Researcher: The target is the YjcQ protein from Bacillota: MDNFKIIYKILSALEKSMDLEECNLDSISSGALKISNERWNKYIEMLLDAGYIKGVTIQKYVTGETNVDAEDIRLTLKGLEYLSENSIMQKMYKAAKGITDLIP

The starting binder is this nanobody: QVQLQESGGGLVQAGGSLRLSCAASERPLSDYEVGWYRQAPGKEREFVATIFIDGDTYYADSVKGRFTISRDNAKNTVYLQMNSLKPEDTAVYYCAASQQIRGRERSYWGQGTQVTVSS

Computed backbone of the complex, before any changes:
């Protein structure tokens, strides 16, 4: 499991949705990303805590349950900067565009 | 909303097998991603296996090749077949059913079933 590959997919989908009325949230669900639901919740929480996304409410209950409302999920300016300038994200971008043969 | 009950736990010797069941009521499990998680005393709960709505499966590295998750829609039940059990597999096993609909994520958990593997 490559954590940053999944994070890149989430952020990239949000960036691409900036030209659209709504993001296709099903494209970044735990099922679409083929990761456990608990792992998905942790990625969303990390991105929210880092200030890279907004429009997400996370409710944790004393029973151990977690609910995530991400209907309005979107990138922040900080998240856009991270996606465009971070060396790990740039590595993922190059891999996604088929430039991997040029990376040692 | 969906209610889950695990069963099939117990005491087994190393190398043995058990099959856990996660039976659901109120809603069909075919509409959910269903996963198994486990928690040993003093440790964090960890992922074991998931069956996605489309039937694809995904396993933690520690159980690949030994555990198999499956779904029987007629019985509204998800199974975890556990083979070649090791003492490290000792834990309370939980099933969880999850949905994401238009960005709303909801998870529902069973009460857990104890699995003890003696050396």
């Amino acid at each position: 499991m490559d954590n940053f590959k999944i994070i890149y997919k989430i952020l990239s989908a949000l960036e691409k949705s900036m030209d659209l009325e709504e993001c296709n949230l099903d494209s970044i669900s735990s099922g679409a990303l083929k990761i456990s639901n608990e792992r998905w919740n942790k990625y969303i929480e990390m991105l929210l805590d880092a200030g890279y996304i907004k429009g997400v409410t996370i409710q944790k209950y004393v029973t151990g349950e977690t609910n995530v409302d991400a209907e309005d999920i979107r990138l922040t300016l900080k998240g856009l900067e991270y996606l465009s300038e971070n060396s790990i994200m740039q590595k993922m971008y190059k891999a996604a565009k088929g430039i991997t043969d040029l990376i040692p | 909303q969906v209610q889950l009950q695990e069963s099939g736990g117990g005491l087994v010797q190393a190398g043995g097998s058990l099959r856990l069941s996660c039976a659901a009521s109120e809603r069909p499990l075919s509409d959910y991603e269903v996963g198994w998680y486990r928690q040993a005393p003093g440790k964090e709960r960890e992922f074991v296996a998931t069956i996605f709505i489309d039937g694809d499966t995904y396993y933690a590295d520690s159980v690949k090749g030994r555990f198999t998750i499956s779904r029987d829609n007629a019985k509204n039940t998800v199974y975890l077949q556990m083979n070649s059990l090791k003492p490290e597999d000792t834990a309370v096993y939980y099933c969880a059913a999850s949905q994401q609909i238009r960005g709303r994520e909801r998870s529902y958990w069973g009460q857990g079933t104890q699995v003890t593997v003696s050396s």

Modeller: The structures and binding effects here are all computed predictions, not experimental findings.

Researcher: The first design changes the binder's Q to Y at position 100 and R to S at position 102. Q100 touches target S29 and W40 and hydrogen-bonds to S30, while R102 only grazes the target. Does it bind more tightly?

Modeller: No, predicted binding is weaker. Y100 keeps the packing and reaches target L25, but loses the S30 bond, which may contribute.

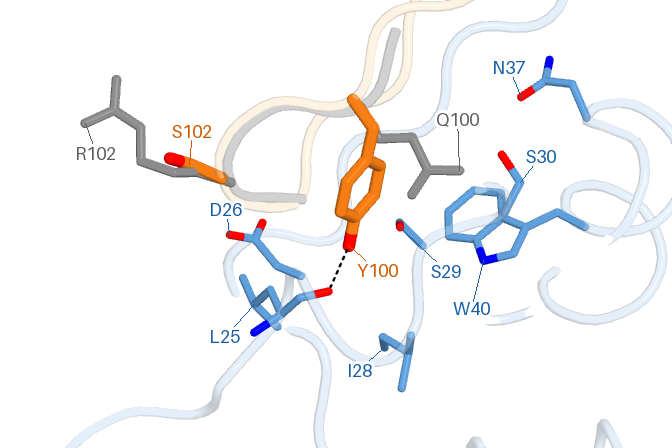
Edits at 100 and 102 near target L25, S30 and W40, with old side chains gray, new ones orange and target residues blue. Throughout, dashed lines are the polar contacts of just the one model drawn; only those that persist from model to model count as bonds in the text.

Researcher: Binder S98 rests against target N37, and R104 forms salt bridges with target D69 and E71. Is binding better or worse after S to N at position 98 and R to H at position 104?

Modeller: Worse, by prediction. N98 adds a hydrogen bond to N37, and H104 hydrogen-bonds to both acids. The salt bridges disappear, as expected for a mostly neutral histidine, but either edit could be responsible.

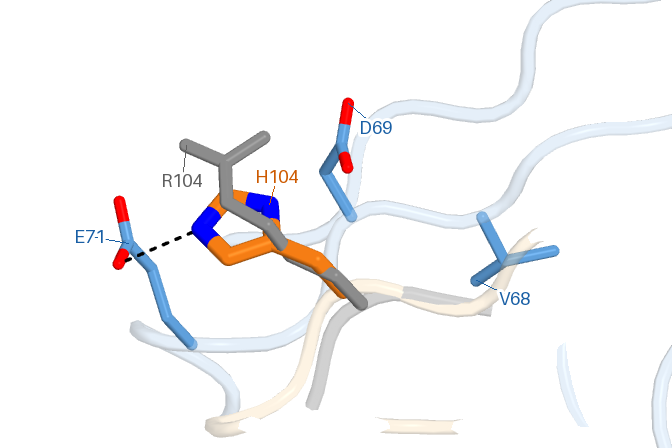
R to H at position 104, beside target D69 and E71.

Researcher: How does R to I at position 104 with E to T at position 105 compare? R104 pairs with those acids, while E105 touches target N37, W40 and V68.

Modeller: It is predicted to bind more weakly than the incumbent, still the starting design. I104 lies against the acids without pairing charges. T105 keeps W40 and V68 but loses N37, a possible cost.

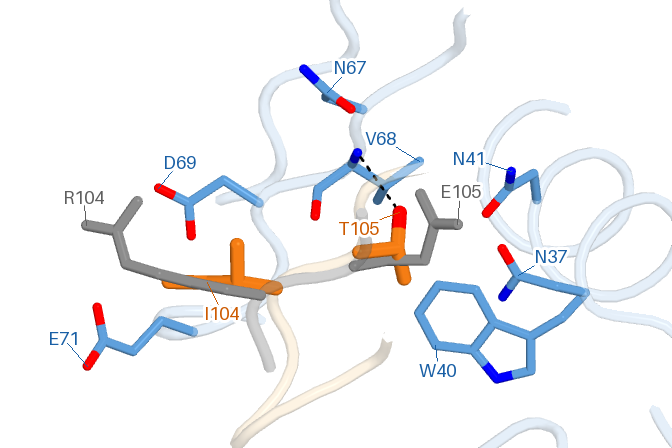
Edits at 104 and 105, with target N37, W40, D69 and E71.

Researcher: Binder F52 covers target G31, K34 and I35, and S107 hydrogen-bonds to target N37. Do F to S at position 52 and S to A at position 107 tighten binding?

Modeller: No, it is predicted to be far weaker, with no reliable placement of the binder. Removing both a packing ring and a bonding hydroxyl may be too costly.

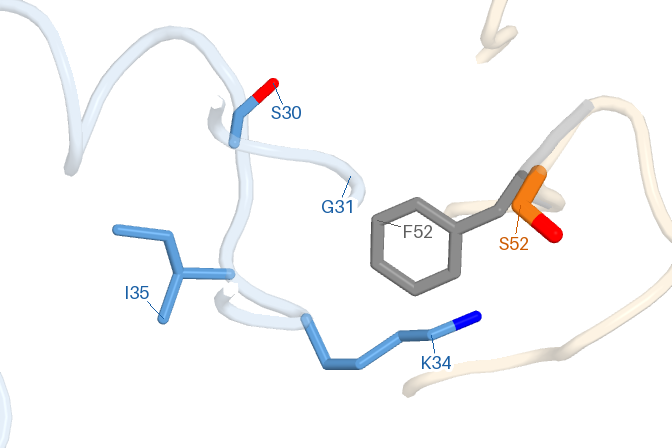
F to S at position 52, overlaid on the incumbent's pose near target G31, K34 and I35.

Researcher: Better or worse with Q to Y at position 100 and R to K at position 106? Q100 bonds to target S30, while R106 touches target N67 and pairs with D69.

Modeller: Much worse, the prediction says. Lysine preserves the charge, but the complex is too uncertain for contacts to explain the drop.

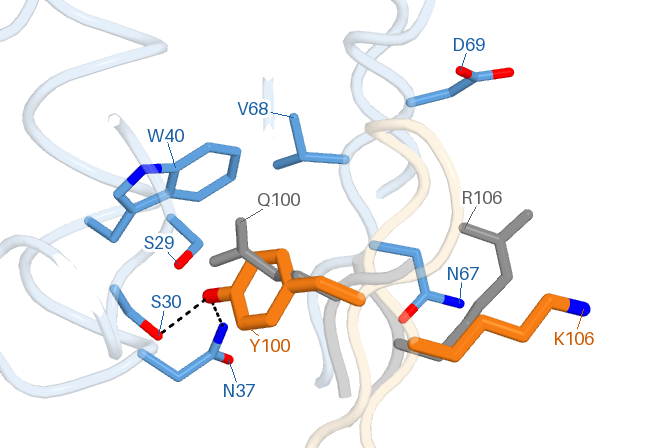
Edits at 100 and 106, with target S30, W40, N67 and D69.

Researcher: Describe Y to D at position 58 with G to L at position 103. Y58 skims target M1 and K34, and G103 shares a backbone hydrogen bond with target A70.

Modeller: This design is predicted to bind more tightly and becomes the incumbent, with both edits kept. D58 remains peripheral. L103 retains the backbone bond and packs against target I28, S29 and A70. Filling space that glycine leaves empty plausibly helps, though neither edit is tested alone.

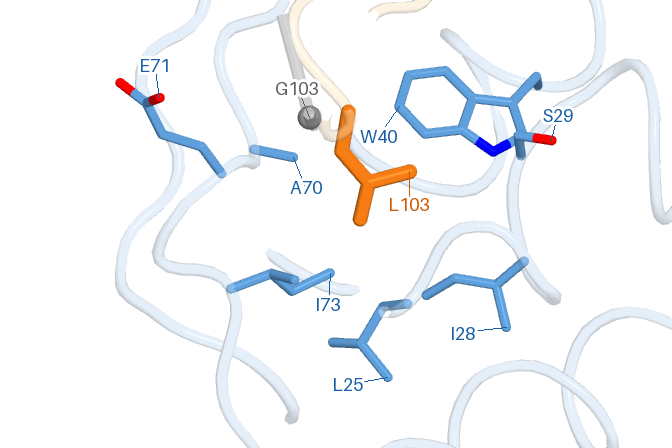
G to L at position 103, among target I28, S29 and A70.

Researcher: Is binding tighter with F to W at position 52 and R to H at position 102? F52 sits on target G31, K34 and I35, while R102 brushes target D26 and E71.

Modeller: No, it is modelled as weaker. H102 gains a hydrogen bond to D26, but W52 makes only glancing contact with target I35 and S36. The larger ring may fit poorly.

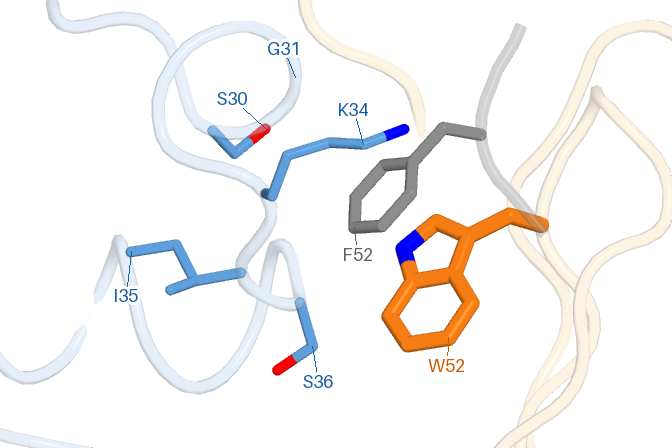
F to W at position 52, near target K34, I35 and S36.

Researcher: Would R to G at position 102 and E to S at position 105 help or hurt? R102 hardly engages, whereas E105 contacts target N37, W40, N41 and V68.

Modeller: Neither: predicted binding is similar, so the incumbent stays. G102 is also marginal. S105 keeps W40 and the V68 backbone bond and hydrogen-bonds to N41, suggesting that glutamate's charge is dispensable.

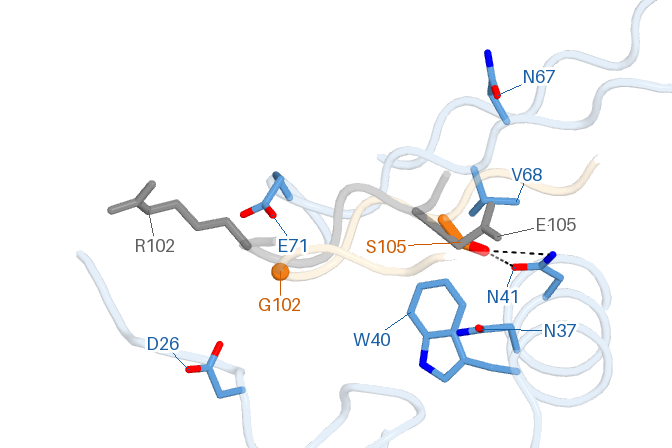
Edits at 102 and 105, with target D26, W40, N41 and V68.

Researcher: How about Q to M at position 100 and R to I at position 104? Q100 touches target S29 and W40 and bonds to S30 and N37, while R104 leans on target E71.

Modeller: It is expected to bind about as the incumbent does, and is not kept. Both new residues preserve the packing, which may offset losing glutamine's hydrogen bonds.

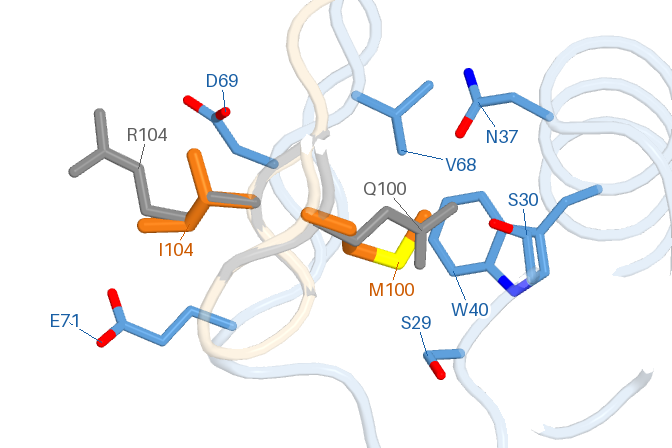
Edits at 100 and 104, with target S29, W40 and E71.

Researcher: Do F to Y at position 52 and Q to Y at position 100 strengthen binding? F52 meets target G31, K34 and I35, and Q100 has the same contacts as before.

Modeller: No, computed binding is far weaker, without a trustworthy pose. Every design with Y100 has lost ground, which casts suspicion on that bulky ring, although it always comes with another edit.

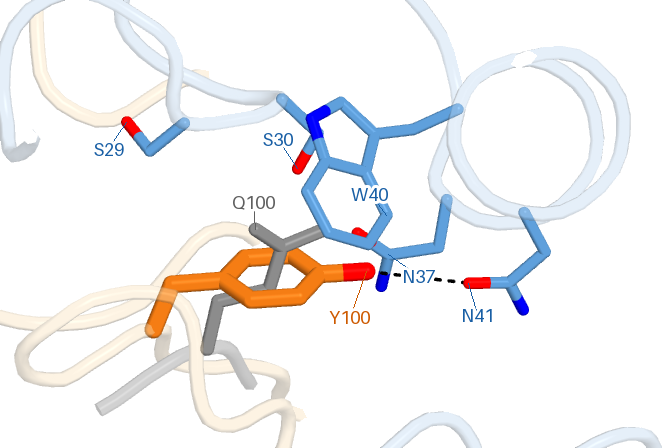
Q to Y at position 100, near target S29, S30 and W40.

Researcher: Binder S98 touches target N37, and L103 nestles against target I28, S29 and A70. Better or worse after S to N at position 98 and L to K at position 103?

Modeller: Far worse in the prediction, and the contacts are unresolved. A charge may be unwelcome in leucine's largely nonpolar site, but N98 also appears in an earlier weaker design.

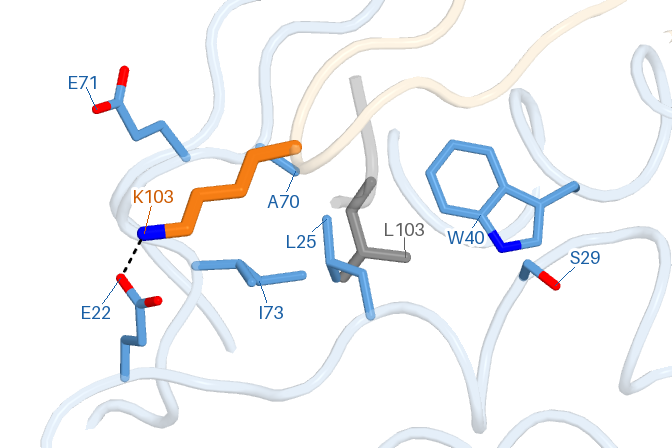
L to K at position 103, near target L25, S29 and A70.

Researcher: Describe R to I at position 104 with E to V at position 105. R104 touches target E71, while E105 lies against target N37, W40, N41 and V68, bonding to N37 and V68.

Modeller: Predicted binding is far tighter, and both edits enter the incumbent. The pose shifts. I104 lies across target D69 and E71, while V105 packs against N37, W40 and N41 and keeps the V68 backbone bond. Binder E33 and S98 gain hydrogen bonds to target N37.

Compact, nonpolar valine may suit the surface beside W40. Threonine is similarly shaped but polar, and its weaker result came before the edits at 58 and 103.

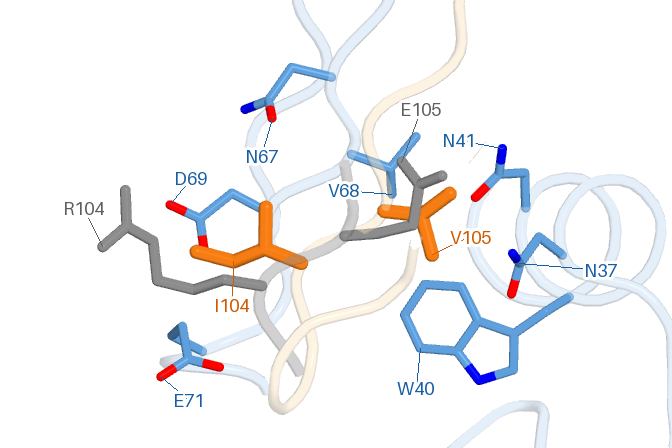
Edits at 104 and 105, with target N37, W40, N41 and E71.

Researcher: Does S to A at position 98 with L to E at position 103 bind more tightly? S98 now bonds to target N37, and L103 touches target L25, I28, S29, A70 and E71.

Modeller: No, it is predicted to be much weaker, with no dependable pose. Alanine cannot make serine's side-chain bond, and glutamate would put a negative charge near nonpolar residues and E71. Either could matter.

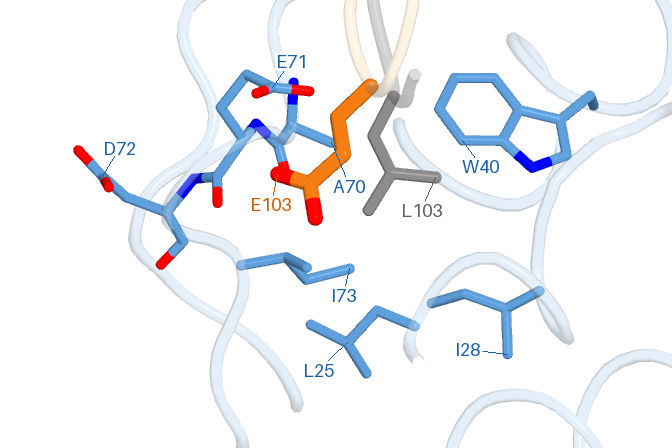
L to E at position 103, overlaid on the incumbent's pose near target L25, I28 and E71.

Researcher: Better or worse with R to Q at position 106 and S to Q at position 107? R106 grazes target T66 and N67, and S107 bonds backbone to backbone with T66.

Modeller: Much worse, as modelled. Q106 makes little contact, while Q107 hydrogen-bonds to target E38, T66 and N67. Elsewhere, some contacts with target E71 are lost, but these changes do not clearly explain so large a drop.

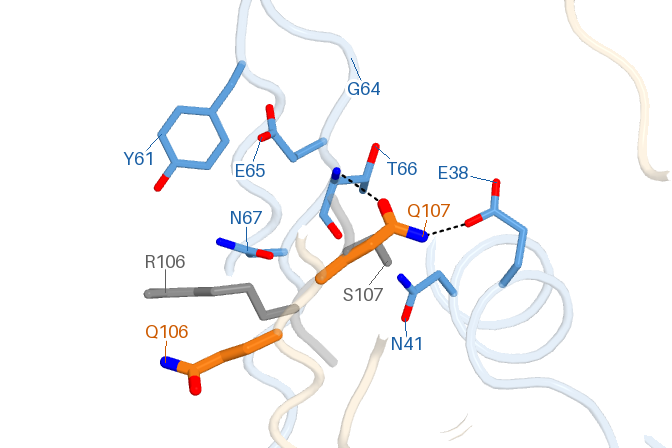
Edits at 106 and 107, with target E38, T66 and N67.

Researcher: How does T to I at position 57 with I to R at position 104 compare? T57 has no lasting contact, and I104 rests on target D69 and E71.

Modeller: Predicted binding is about the same, so the incumbent stands. I57 has no lasting contact either, and R104 touches target N67 and forms a salt bridge with D69. Since restoring arginine seems to cost little, V105 probably accounts for the earlier large gain.

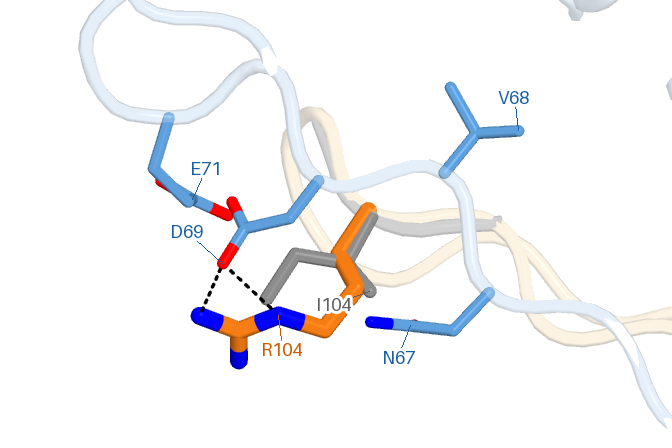
I to R at position 104, beside target N67, D69 and E71.

Researcher: Is binding tighter after Q to M at position 100 and V to S at position 105? Q100 touches target S29 and bonds to S30, while V105 sits against target N37, W40 and N41.

Modeller: No, the prediction is weaker binding. M100 touches S29 and W40, while S105 bonds to N37 and N41 but leaves W40. Binder E33 and S98 each lose a bond to N37. Methionine seemed tolerated earlier, so losing valine is the likelier cause.

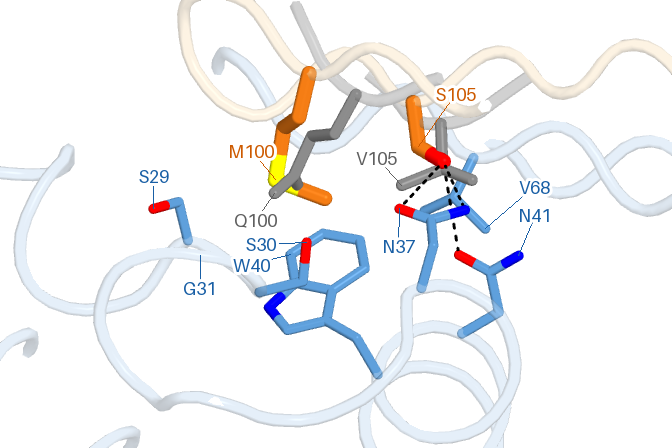
Edits at 100 and 105, with target S29, N37, W40 and N41.

Researcher: Binder E33 and S98 both hydrogen-bond to target N37, and E33 also touches target S36. Better or worse with E to R at position 33 and S to R at position 98?

Modeller: Far worse by prediction, with no credible arrangement of the complex. Two long, positive side chains may crowd N37 and repel each other.

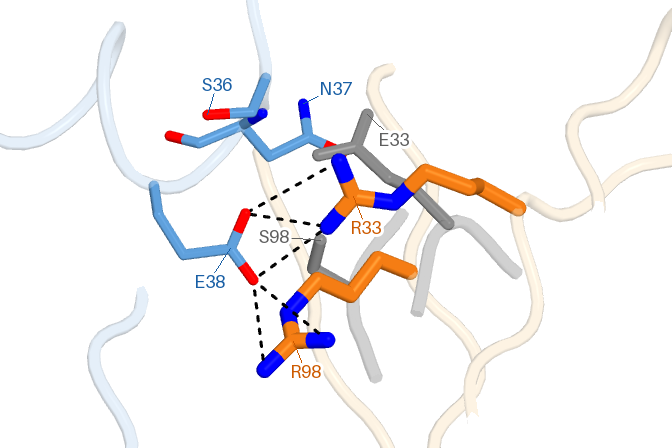
Edits at 33 and 98, beside target S36, N37 and E38.

Researcher: Describe L to V at position 103 with V to Y at position 105. L103 contacts target L25, I28, S29, A70 and E71, and V105 contacts target N37, W40 and N41.

Modeller: It is predicted to bind far more weakly than the incumbent. V103 trades S29 for W40, and Y105 spreads onto target E38, T66 and V68. Binder E33 loses a bond to N37 and sits near the like-charged target E38. The large ring may distort the fit despite touching more, though the edits are not separated.

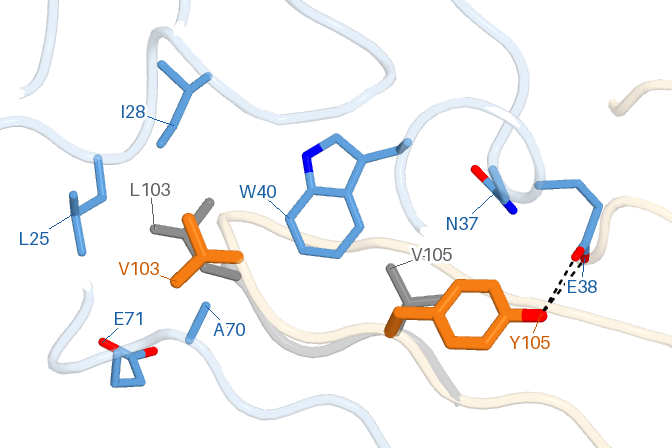
Edits at 103 and 105, with target I28, N37, E38 and W40.

Researcher: Which design is best overall?

Modeller: The one carrying Y to D at position 58, G to L at position 103, R to I at position 104 and E to V at position 105. It is predicted to bind far better than the start, with a confidently modelled interface.

Its sequence is: QVQLQESGGGLVQAGGSLRLSCAASERPLSDYEVGWYRQAPGKEREFVATIFIDGDTDYADSVKGRFTISRDNAKNTVYLQMNSLKPEDTAVYYCAASQQIRLIVRSYWGQGTQVTVSS

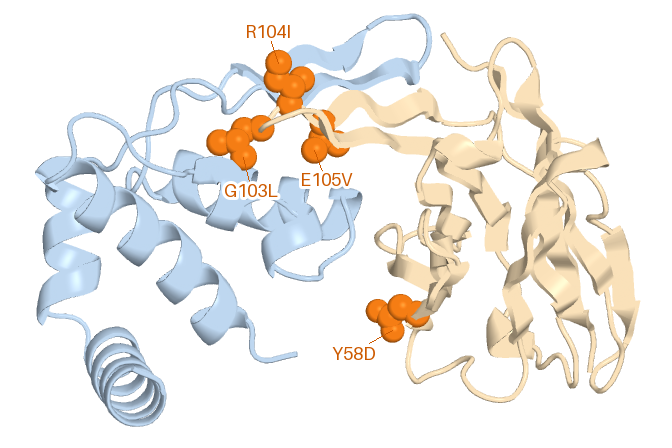
The whole final complex, with the target pale blue, the binder pale orange and side chains that differ from the start as orange spheres.

Researcher: What does this target want from a binder?

Modeller: The predictions favor a CDR3 loop whose backbone bonds at 103, 105 and 107 to target A70, V68 and T66, along a strand and the adjoining loop. They favor moderately sized nonpolar side chains there: leucine at 103 against target L25, I28 and A70, and especially valine at 105 against target N37, W40 and N41. Position 104 accepts isoleucine or arginine.

They also favor keeping binder E33 and small, polar S98 bonded to target N37, phenylalanine at 52 near target S36, and flexible glutamine, or perhaps methionine, at 100.

The choices to avoid are inferred from paired edits: charge at 103, tyrosine at 100 or 105, arginines at 33 and 98, glutamines at 106 and 107, and serine, tyrosine or tryptophan at 52.